Target, a CipC-like antibiotic response protein from Cytospora (possibly one domain of it): MVFGFGESKDARDQVYDGQPHEGHTSHELIGSAAGFEAVRLWEKKQREEGKPVEHSTAKELIAAAAGFEVDKLIETKGLDFVDREKAKHQAKRQAEELYNQQYGEREQFHPDHEGPREFQGY
Starting binder, a 79-residue minibinder: SKEKKYDAIFKQLAKILYKALKDDPKEAKQMIKFFIEQMDEVSPKAQKQLVKVLKKEFPKHFDEFKKLFDEAVAEVRAQ

A model of the two together, with the target as the first chain:
Amino acid sequence: MVFGFGESKDARDQVYDGQPHEGHTSHELIGSAAGFEAVRLWEKKQREEGKPVEHSTAKELIAAAAGFEVDKLIETKGLDFVDREKAKHQAKRQAEELYNQQYGEREQFHPDHEGPREFQGY
Amino acid sequence: SKEKKYDAIFKQLAKILYKALKDDPKEAKQMIKFFIEQMDEVSPKAQKQLVKVLKKEFPKHFDEFKKLFDEAVAEVRAQ
């Protein structure tokens, strides 16, 4: 199960800006937040330095970034009660889905193409 | 230890970097720079763990990886 941009943005803001509650914090919430953030950070970097990137390469990088982002959240927010492997799986799926929704109908990622409105304001 | 939690991710990243290195070392360096910036937000020890994983997984290419890694670190710190 994966979210769209609106719900994953809400998950990201809840987790990064709030205080995740053990009773309301799941691997799905953490994964959705991490997946959103991984794509956001990756594409920000590409737009700053970038050249076009084939979809397969972009998705592999975003998946690795999503997994790493889960580890960062668990460590920095004290979320050891969360199932780390399930959260990473969710994060990788979430990141790939967001990428496909935004860029999947194009031939490749291009830094000049319009990005998601939900990534603005960070 | 924090080093254990990155092991699977760093193995995945090492494979991506190996493929990029075969195609374009400049692109491999840019990928390294992106992840160094993410690692600097968390811990300098994560960088050492990535270097250990690269040496273990791709020992024949490690010298080339290490050169690109050191260049990437220098470029990120110069920003």

The binder uses its first two helices to cover a largely helical site on the target. At the centre of that site lie target L61, A64, A65, G67 and F68, a mostly nonpolar strip, with L41 and W42 to one side. Charged target residues surround it: K45, K51, E60, D71, K72 and E75. In the starting design, binder F10, F34, F35 and M39 cover nonpolar surface, while K5, K19, D24, E37 and E41 form salt bridges around it. Structures and binding outcomes alike are computed, not measured, and may be mistaken. Each trial alters the best design so far, and its mutations are kept only if the result is predicted to bind better.

Trial 1 is I9Q + F34Y. Under these mutations, the interface with the target is predicted to become neither stronger nor weaker, so the best design so far stays as it is. On helix 1, I9 lies against target G67 and F68; Q9 keeps both contacts and adds hydrogen bonds to target D71 and K88. On helix 2, F34 sits among target L41, W42, K45 and A65, and Y34 keeps all but L41. The new polar contacts possibly offset that loss, but the pair cannot show what either mutation does alone.

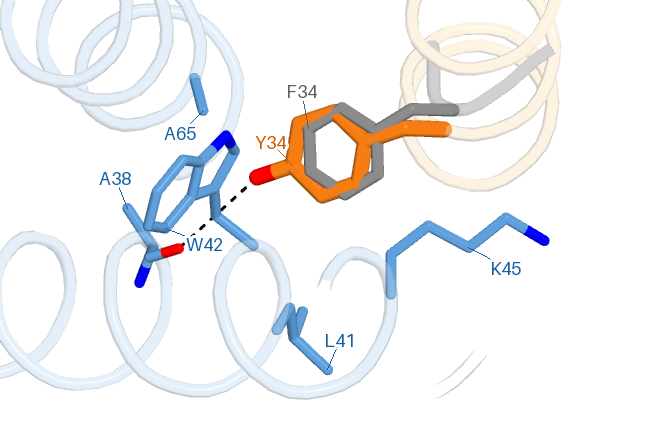
Close-up of F34Y, with the old side chain gray, the new one orange and target residues A38, L41, W42, K45 and A65 blue. Here and below, any dashes link polar atoms that lie close in one sampled model; the discussion ignores those that don't recur across predictions.

Trial 2 is E37K + V42M, both on helix 2. Binding of the target by this binder is predicted to deteriorate greatly, and neither mutation is kept. Before the change, E37 forms a salt bridge with target K45, and V42 rests against target K72. The variant's pose is too uncertain to give new contacts. K37 would bring a positive charge towards K45, a likely source of repulsion, but the share of the loss due to V42M is unknown.

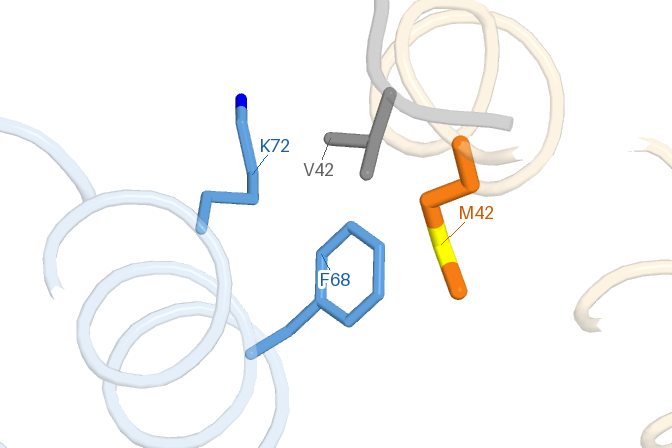
Close-up of V42M, laid onto the earlier design's pose, with target residues F68 and K72.

Trial 3 is F34W. By the computation, this mutation appears to compromise binding, and F34 stays. The phenylalanine touches target L41, W42, K45 and A65, joining a nonpolar patch to the edge of a lysine. No reliable pose emerges for W34, so its contacts cannot be described. One plausible reason is size: the bulkier tryptophan may not fit the space that phenylalanine fills.

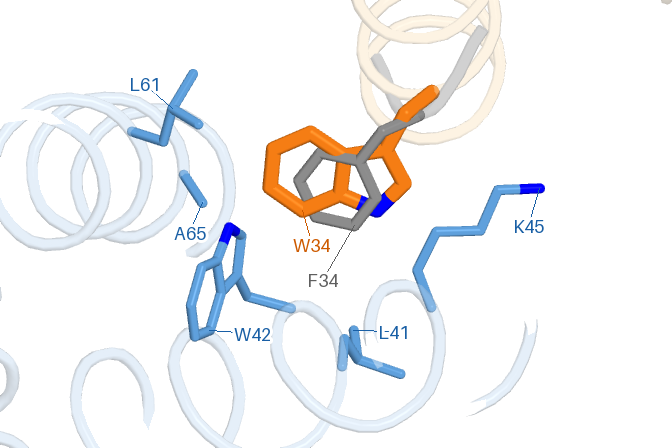
Close-up of F34W, with target residues L41, W42, K45, L61 and A65.

Trial 4 is K2Q. It is a mutation near the start of helix 1 that is being evaluated, and the resulting binder is predicted to be as tight as the best design so far, which is left unchanged. K2 has no lasting contact with the target, and Q2 only grazes target E75. A residue this marginal probably has little to gain or lose by giving up its charge.

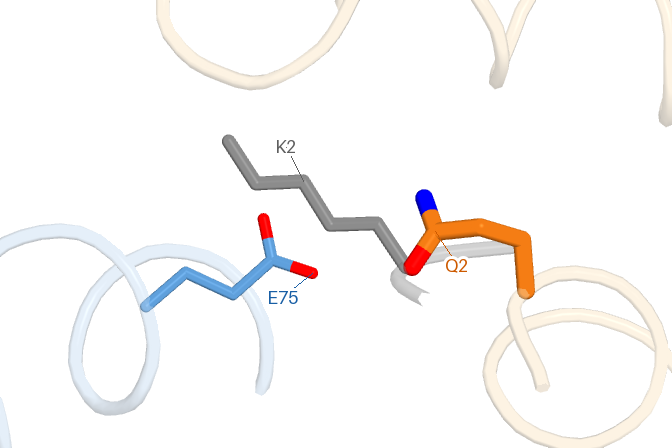
Close-up of K2Q, with target residue E75.

Trial 5 is F10V + Q38I. The binder is likely on par with the best design so far, and the mutations are not carried forward. F10, on helix 1, sits against target F68, and the smaller V10 loses that contact. Q38, on helix 2, also touches F68; I38 keeps this and adds target A65. Binder L13 and F35 move onto F68 as well, which may make up for the missing ring. The two mutations are not separated.

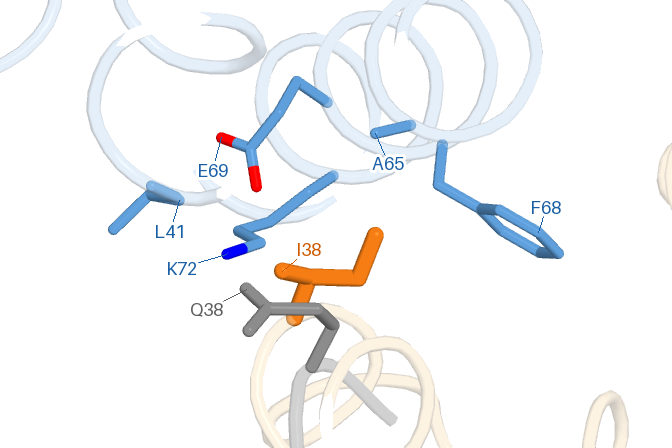
Close-up of Q38I, with target residues L41, A65, F68, E69 and K72.

Trial 6 is Q79E. Modelled against the target, this variant shows no predicted change in affinity, and Q79 remains. This last residue of the binder lies in a loop, where Q79 makes only slight contact with target K45 and E49. E79 comes near E49, another negative charge. That is unfavourable in principle, but contact here is so slight that it probably counts for little.

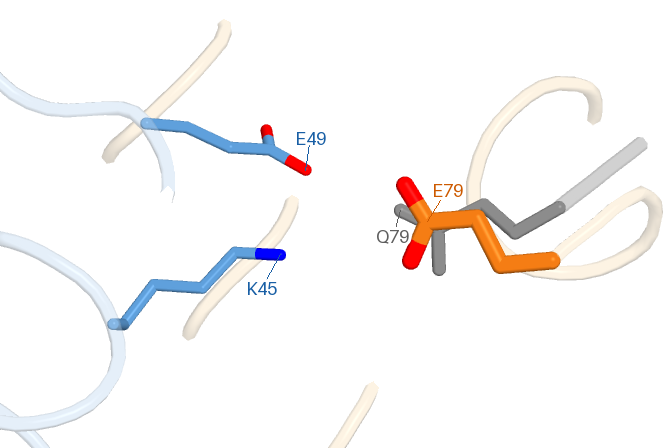
Close-up of Q79E, with target residues K45 and E49.

Trial 7 is M31Y. Under this mutation, the interface with the target is predicted to become stronger, and Y31 enters the best design so far. On helix 2, M31 touches only target L61. Y31 keeps that contact and also reaches target T57. The larger aromatic side chain probably covers more of the surface here. Elsewhere, binder E27 now rests against target K51, and Q38 forms a hydrogen bond with target K72.

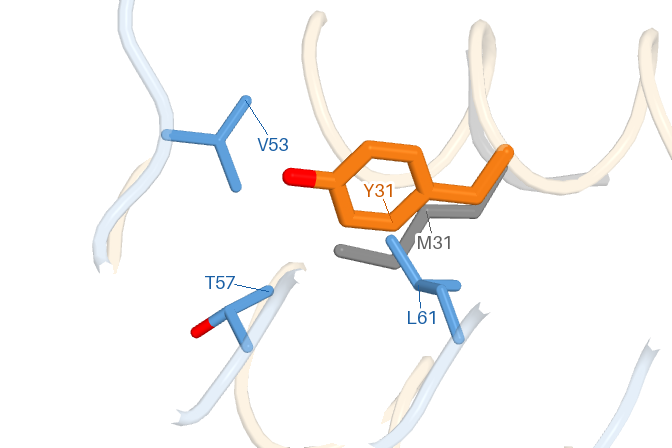
Close-up of M31Y, with target residues V53, T57 and L61.

Trial 8 is F35A. Binding of the target by this binder is predicted to deteriorate greatly, and F35 is retained. From helix 2, F35 covers target A64 and A65, in the nonpolar middle of the site. The variant has no dependable pose from which to read contacts. Alanine is far smaller than phenylalanine, so the likeliest cause is lost nonpolar contact at the centre.

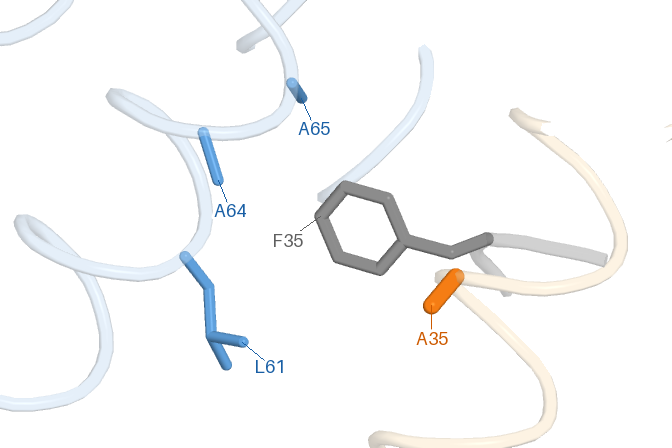
Close-up of F35A, with target residues L61, A64 and A65.

Trial 9 is Y6D + Y31M. By the computation, the pair appears to compromise binding, and both tyrosines stay. Y6, on helix 1, sits against target F68 and D71. D6 gains a salt bridge with target K88 but lies close to D71, which has the same charge. M31 keeps target L61 and loses T57, the reverse of trial 7. Binder K5 also loses its salt bridge with target E75. Any of these changes could contribute, and the pair does not show which matters most.

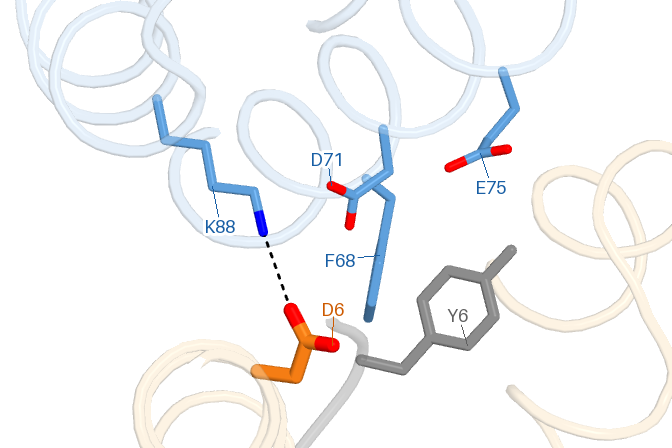
Close-up of Y6D, with target residues F68, D71, E75 and K88.

Trial 10 is I9N. It is a single mutation on helix 1 that is being evaluated, and the resulting binder is predicted to be tighter than the best design so far, so N9 is carried forward. I9 has only packing contacts, with target G67 and F68. N9 keeps both and adds hydrogen bonds to the backbone of G67 and to target K92. A polar side chain probably suits this mixed surface better. Binder L13 and F35 also gain contact with F68, although K5 loses its salt bridge with E75.

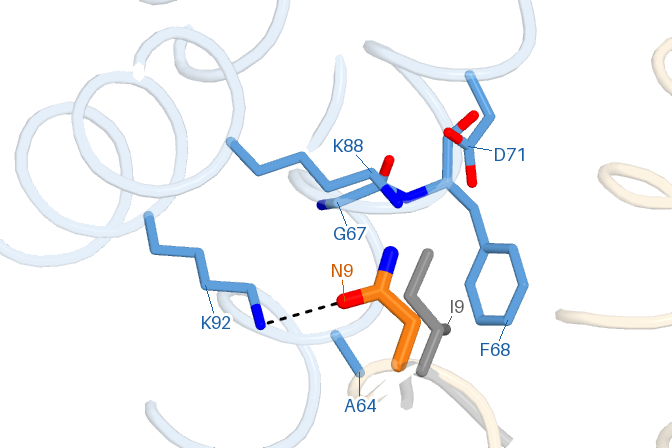
Close-up of I9N, with target residues A64, G67, F68, D71, K88 and K92.

Trial 11 is L13I. The binder is likely looser than the best design so far, and L13 stays. On helix 1, L13 sits against target F68, whereas I13 makes only faint contact with target A64. Both side chains are nonpolar and equal in size, so their difference in shape may be what matters. Binder F35 also loses F68, and D24 loses its salt bridge with target K51.

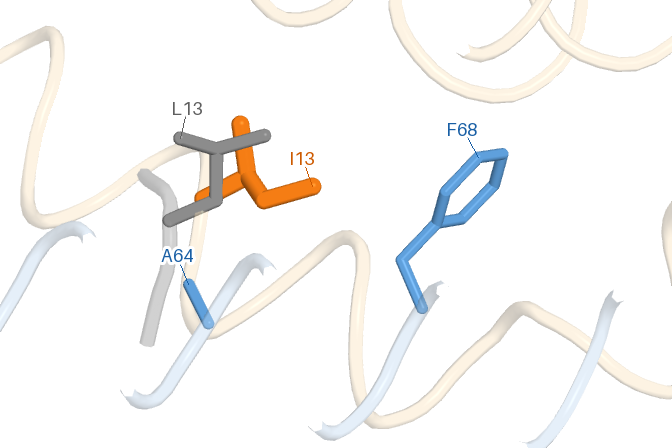
Close-up of L13I, with target residues A64 and F68.

Trial 12 is Q12V. Modelled against the target, this variant shows a large predicted loss in affinity, and Q12 is kept. From helix 1, Q12 rests against target A64 and forms a hydrogen bond with target K92. V12 has no lasting contact with the target. Valine's side chain cannot form hydrogen bonds, which probably leaves K92 without its partner.

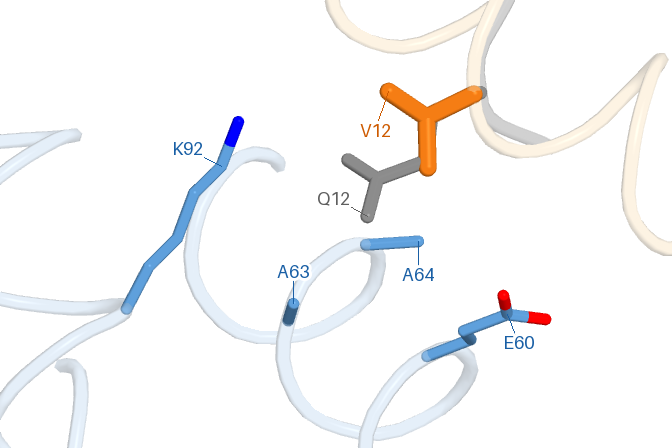
Close-up of Q12V, with target residues E60, A63, A64 and K92.

Trial 13 is F35I. Under this mutation, the interface with the target is predicted to become much weaker, so F35 stays. F35 now touches target L61, A64, A65 and F68; I35 keeps only L61. Isoleucine is nonpolar too, but it lacks the broad, flat ring that probably spans these residues. Binder Q12 also loses both A64 and K92.

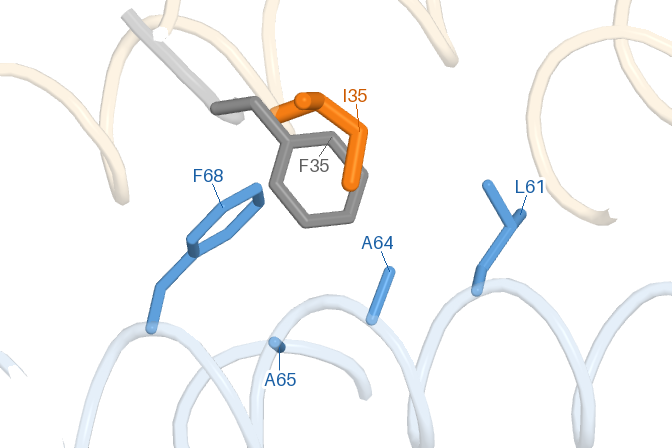
Close-up of F35I, with target residues L61, A64, A65 and F68.

Trial 14 is F58Y. Binding of the target by this binder is predicted to improve, and Y58 is carried forward. The residue lies in a loop and touches the target neither before nor after the change. The only listed gain is elsewhere, where binder Q38 settles against target F68. The contacts do not explain how a distant hydroxyl group would bring this about.

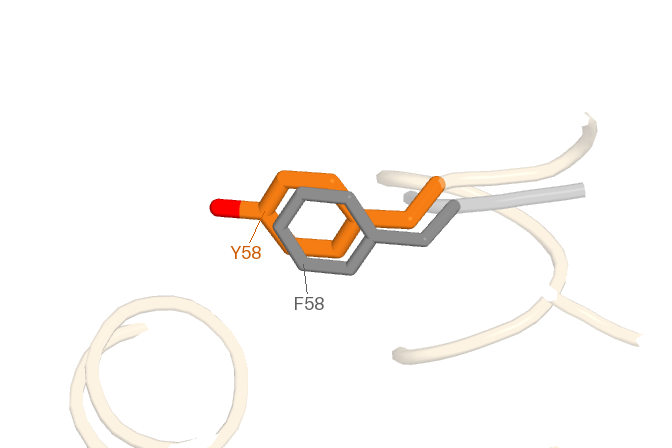
Close-up of F58Y, with no target residue close enough to be drawn.

Trial 15 is Q12I + K19R, both on helix 1. By the computation, the pair appears to compromise binding severely, and neither mutation is kept. I12 loses the contact with target A64 and the hydrogen bond to target K92, which it now only brushes. R19 preserves K19's salt bridge with target E60. The loss of polar contact at position 12 is the likelier problem, as with Q12V, but K19R has not been tried alone.

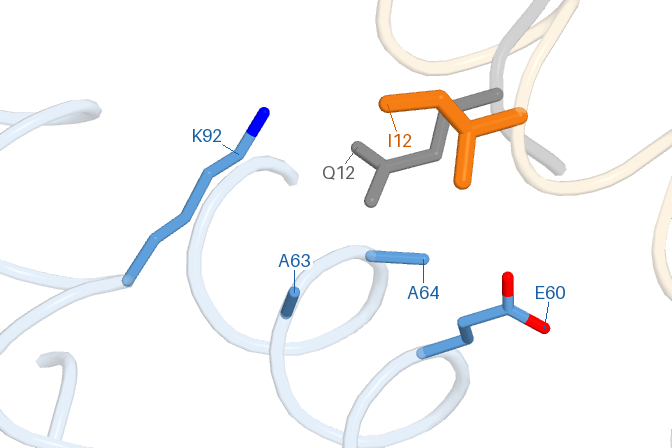
Close-up of Q12I, with target residues E60, A63, A64 and K92.

Trial 16 is Q12E. It is this mutation alone that is being evaluated, and the resulting binder is predicted to be as tight as the best design so far, which keeps Q12. E12 replaces the hydrogen bond to target K92 with a salt bridge, while the contact with target A64 drops out. The stronger charge pairing may be balanced by the lost packing.

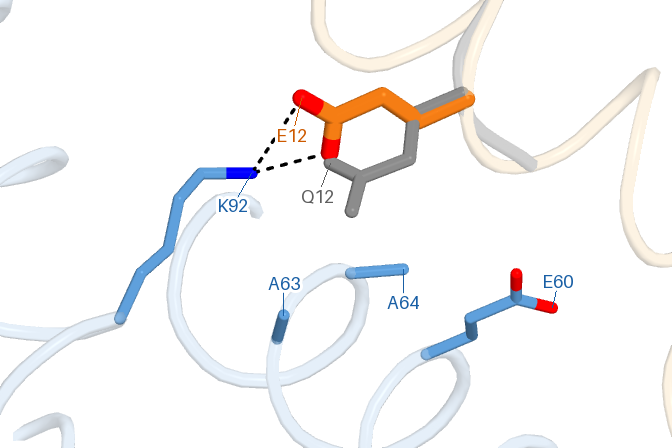
Close-up of Q12E, with target residues E60, A63, A64 and K92.

Trial 17 is N9Y + Q30R. The binder is likely much looser than the best design so far, and both mutations are dropped. N9 has hydrogen bonds to the backbone of target A64 and to K92; Y9 has neither, though it sits against A64 and F68. On helix 2, R30 gains a salt bridge with target E49 and a hydrogen bond to Q46. Binder Q12 loses its contacts with A64 and K92. Bulky Y9 may disturb this area, but the pair leaves that unproven.

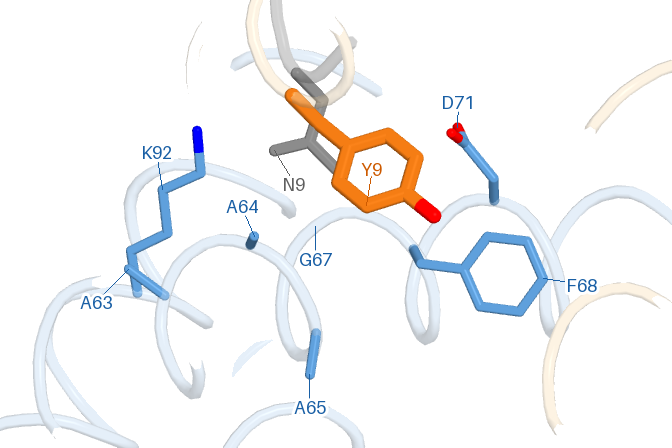
Close-up of N9Y, with target residues A63, A64, A65, G67, F68, D71 and K92.

Trial 18 is Q12E + V42Y. Modelled against the target, this variant shows a predicted gain in affinity, and both mutations are carried forward. E12 forms a salt bridge with target K92 and this time keeps A64. On helix 2, V42 touches only target K72, while Y42 reaches D71, K72 and E75. Since Q12E alone is predicted to be neutral, the gain probably depends on the larger, aromatic Y42, either by itself or together with E12.

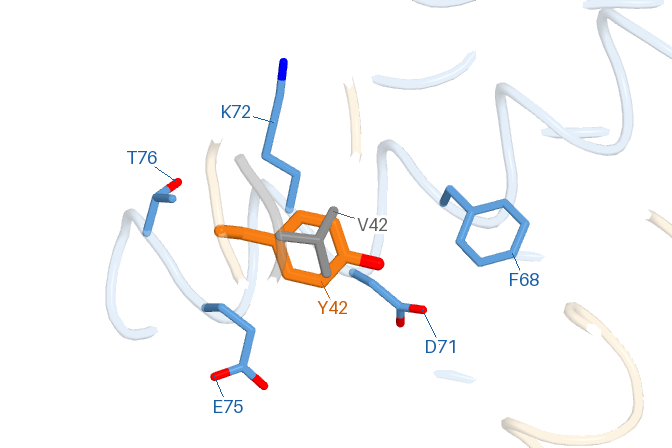
Close-up of V42Y, with target residues F68, D71, K72, E75 and T76.

The design from trial 18 is the overall best, predicted to bind far better than the start. It carries I9N, Q12E, M31Y, V42Y and F58Y: SKEKKYDANFKELAKILYKALKDDPKEAKQYIKFFIEQMDEYSPKAQKQLVKVLKKEYPKHFDEFKKLFDEAVAEVRAQ

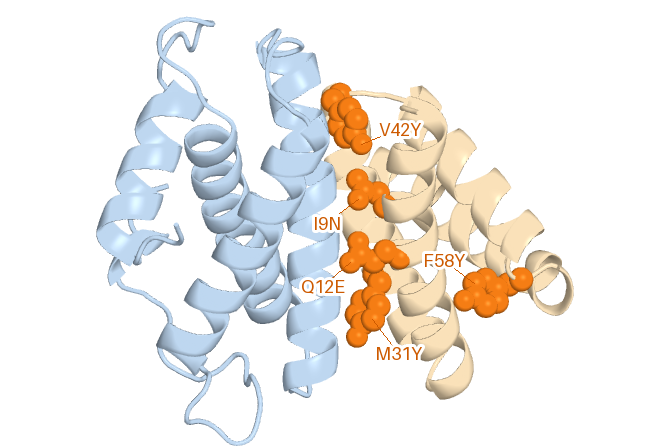
The whole final complex, with the target pale blue, the binder pale orange and the side chains that differ from the start shown as orange spheres.

The predictions favor a binder with a nonpolar core and a polar, charge-matched rim. At the core, F35 spans target L61, A64, A65 and F68, and neither alanine nor isoleucine replaces it. F34 fills the patch around L41 and W42; tryptophan is disfavored, while tyrosine is tolerated in the one pair that includes it. L13 is preferred to isoleucine against F68.

Towards target K88 and K92, helix 1 needs polar side chains. Asparagine is favored at position 9, and glutamine or glutamate at position 12. Valine at 12 is costly, and isoleucine there appears only in a failing pair, as does tyrosine at 9. On helix 2, tyrosine is favored over methionine at position 31, near L61 and T57. It also looks useful at 42, beside D71, K72 and E75, though it is tested there only alongside Q12E.

Around the rim, charges should oppose the target's: acids at 37 and 41 facing K45 and K72, and a base at 19 facing E60. A lysine at 37 is best avoided, although its effect is not isolated. Positions 2 and 79 seem to matter little, and the benefit of Y58 remains unexplained.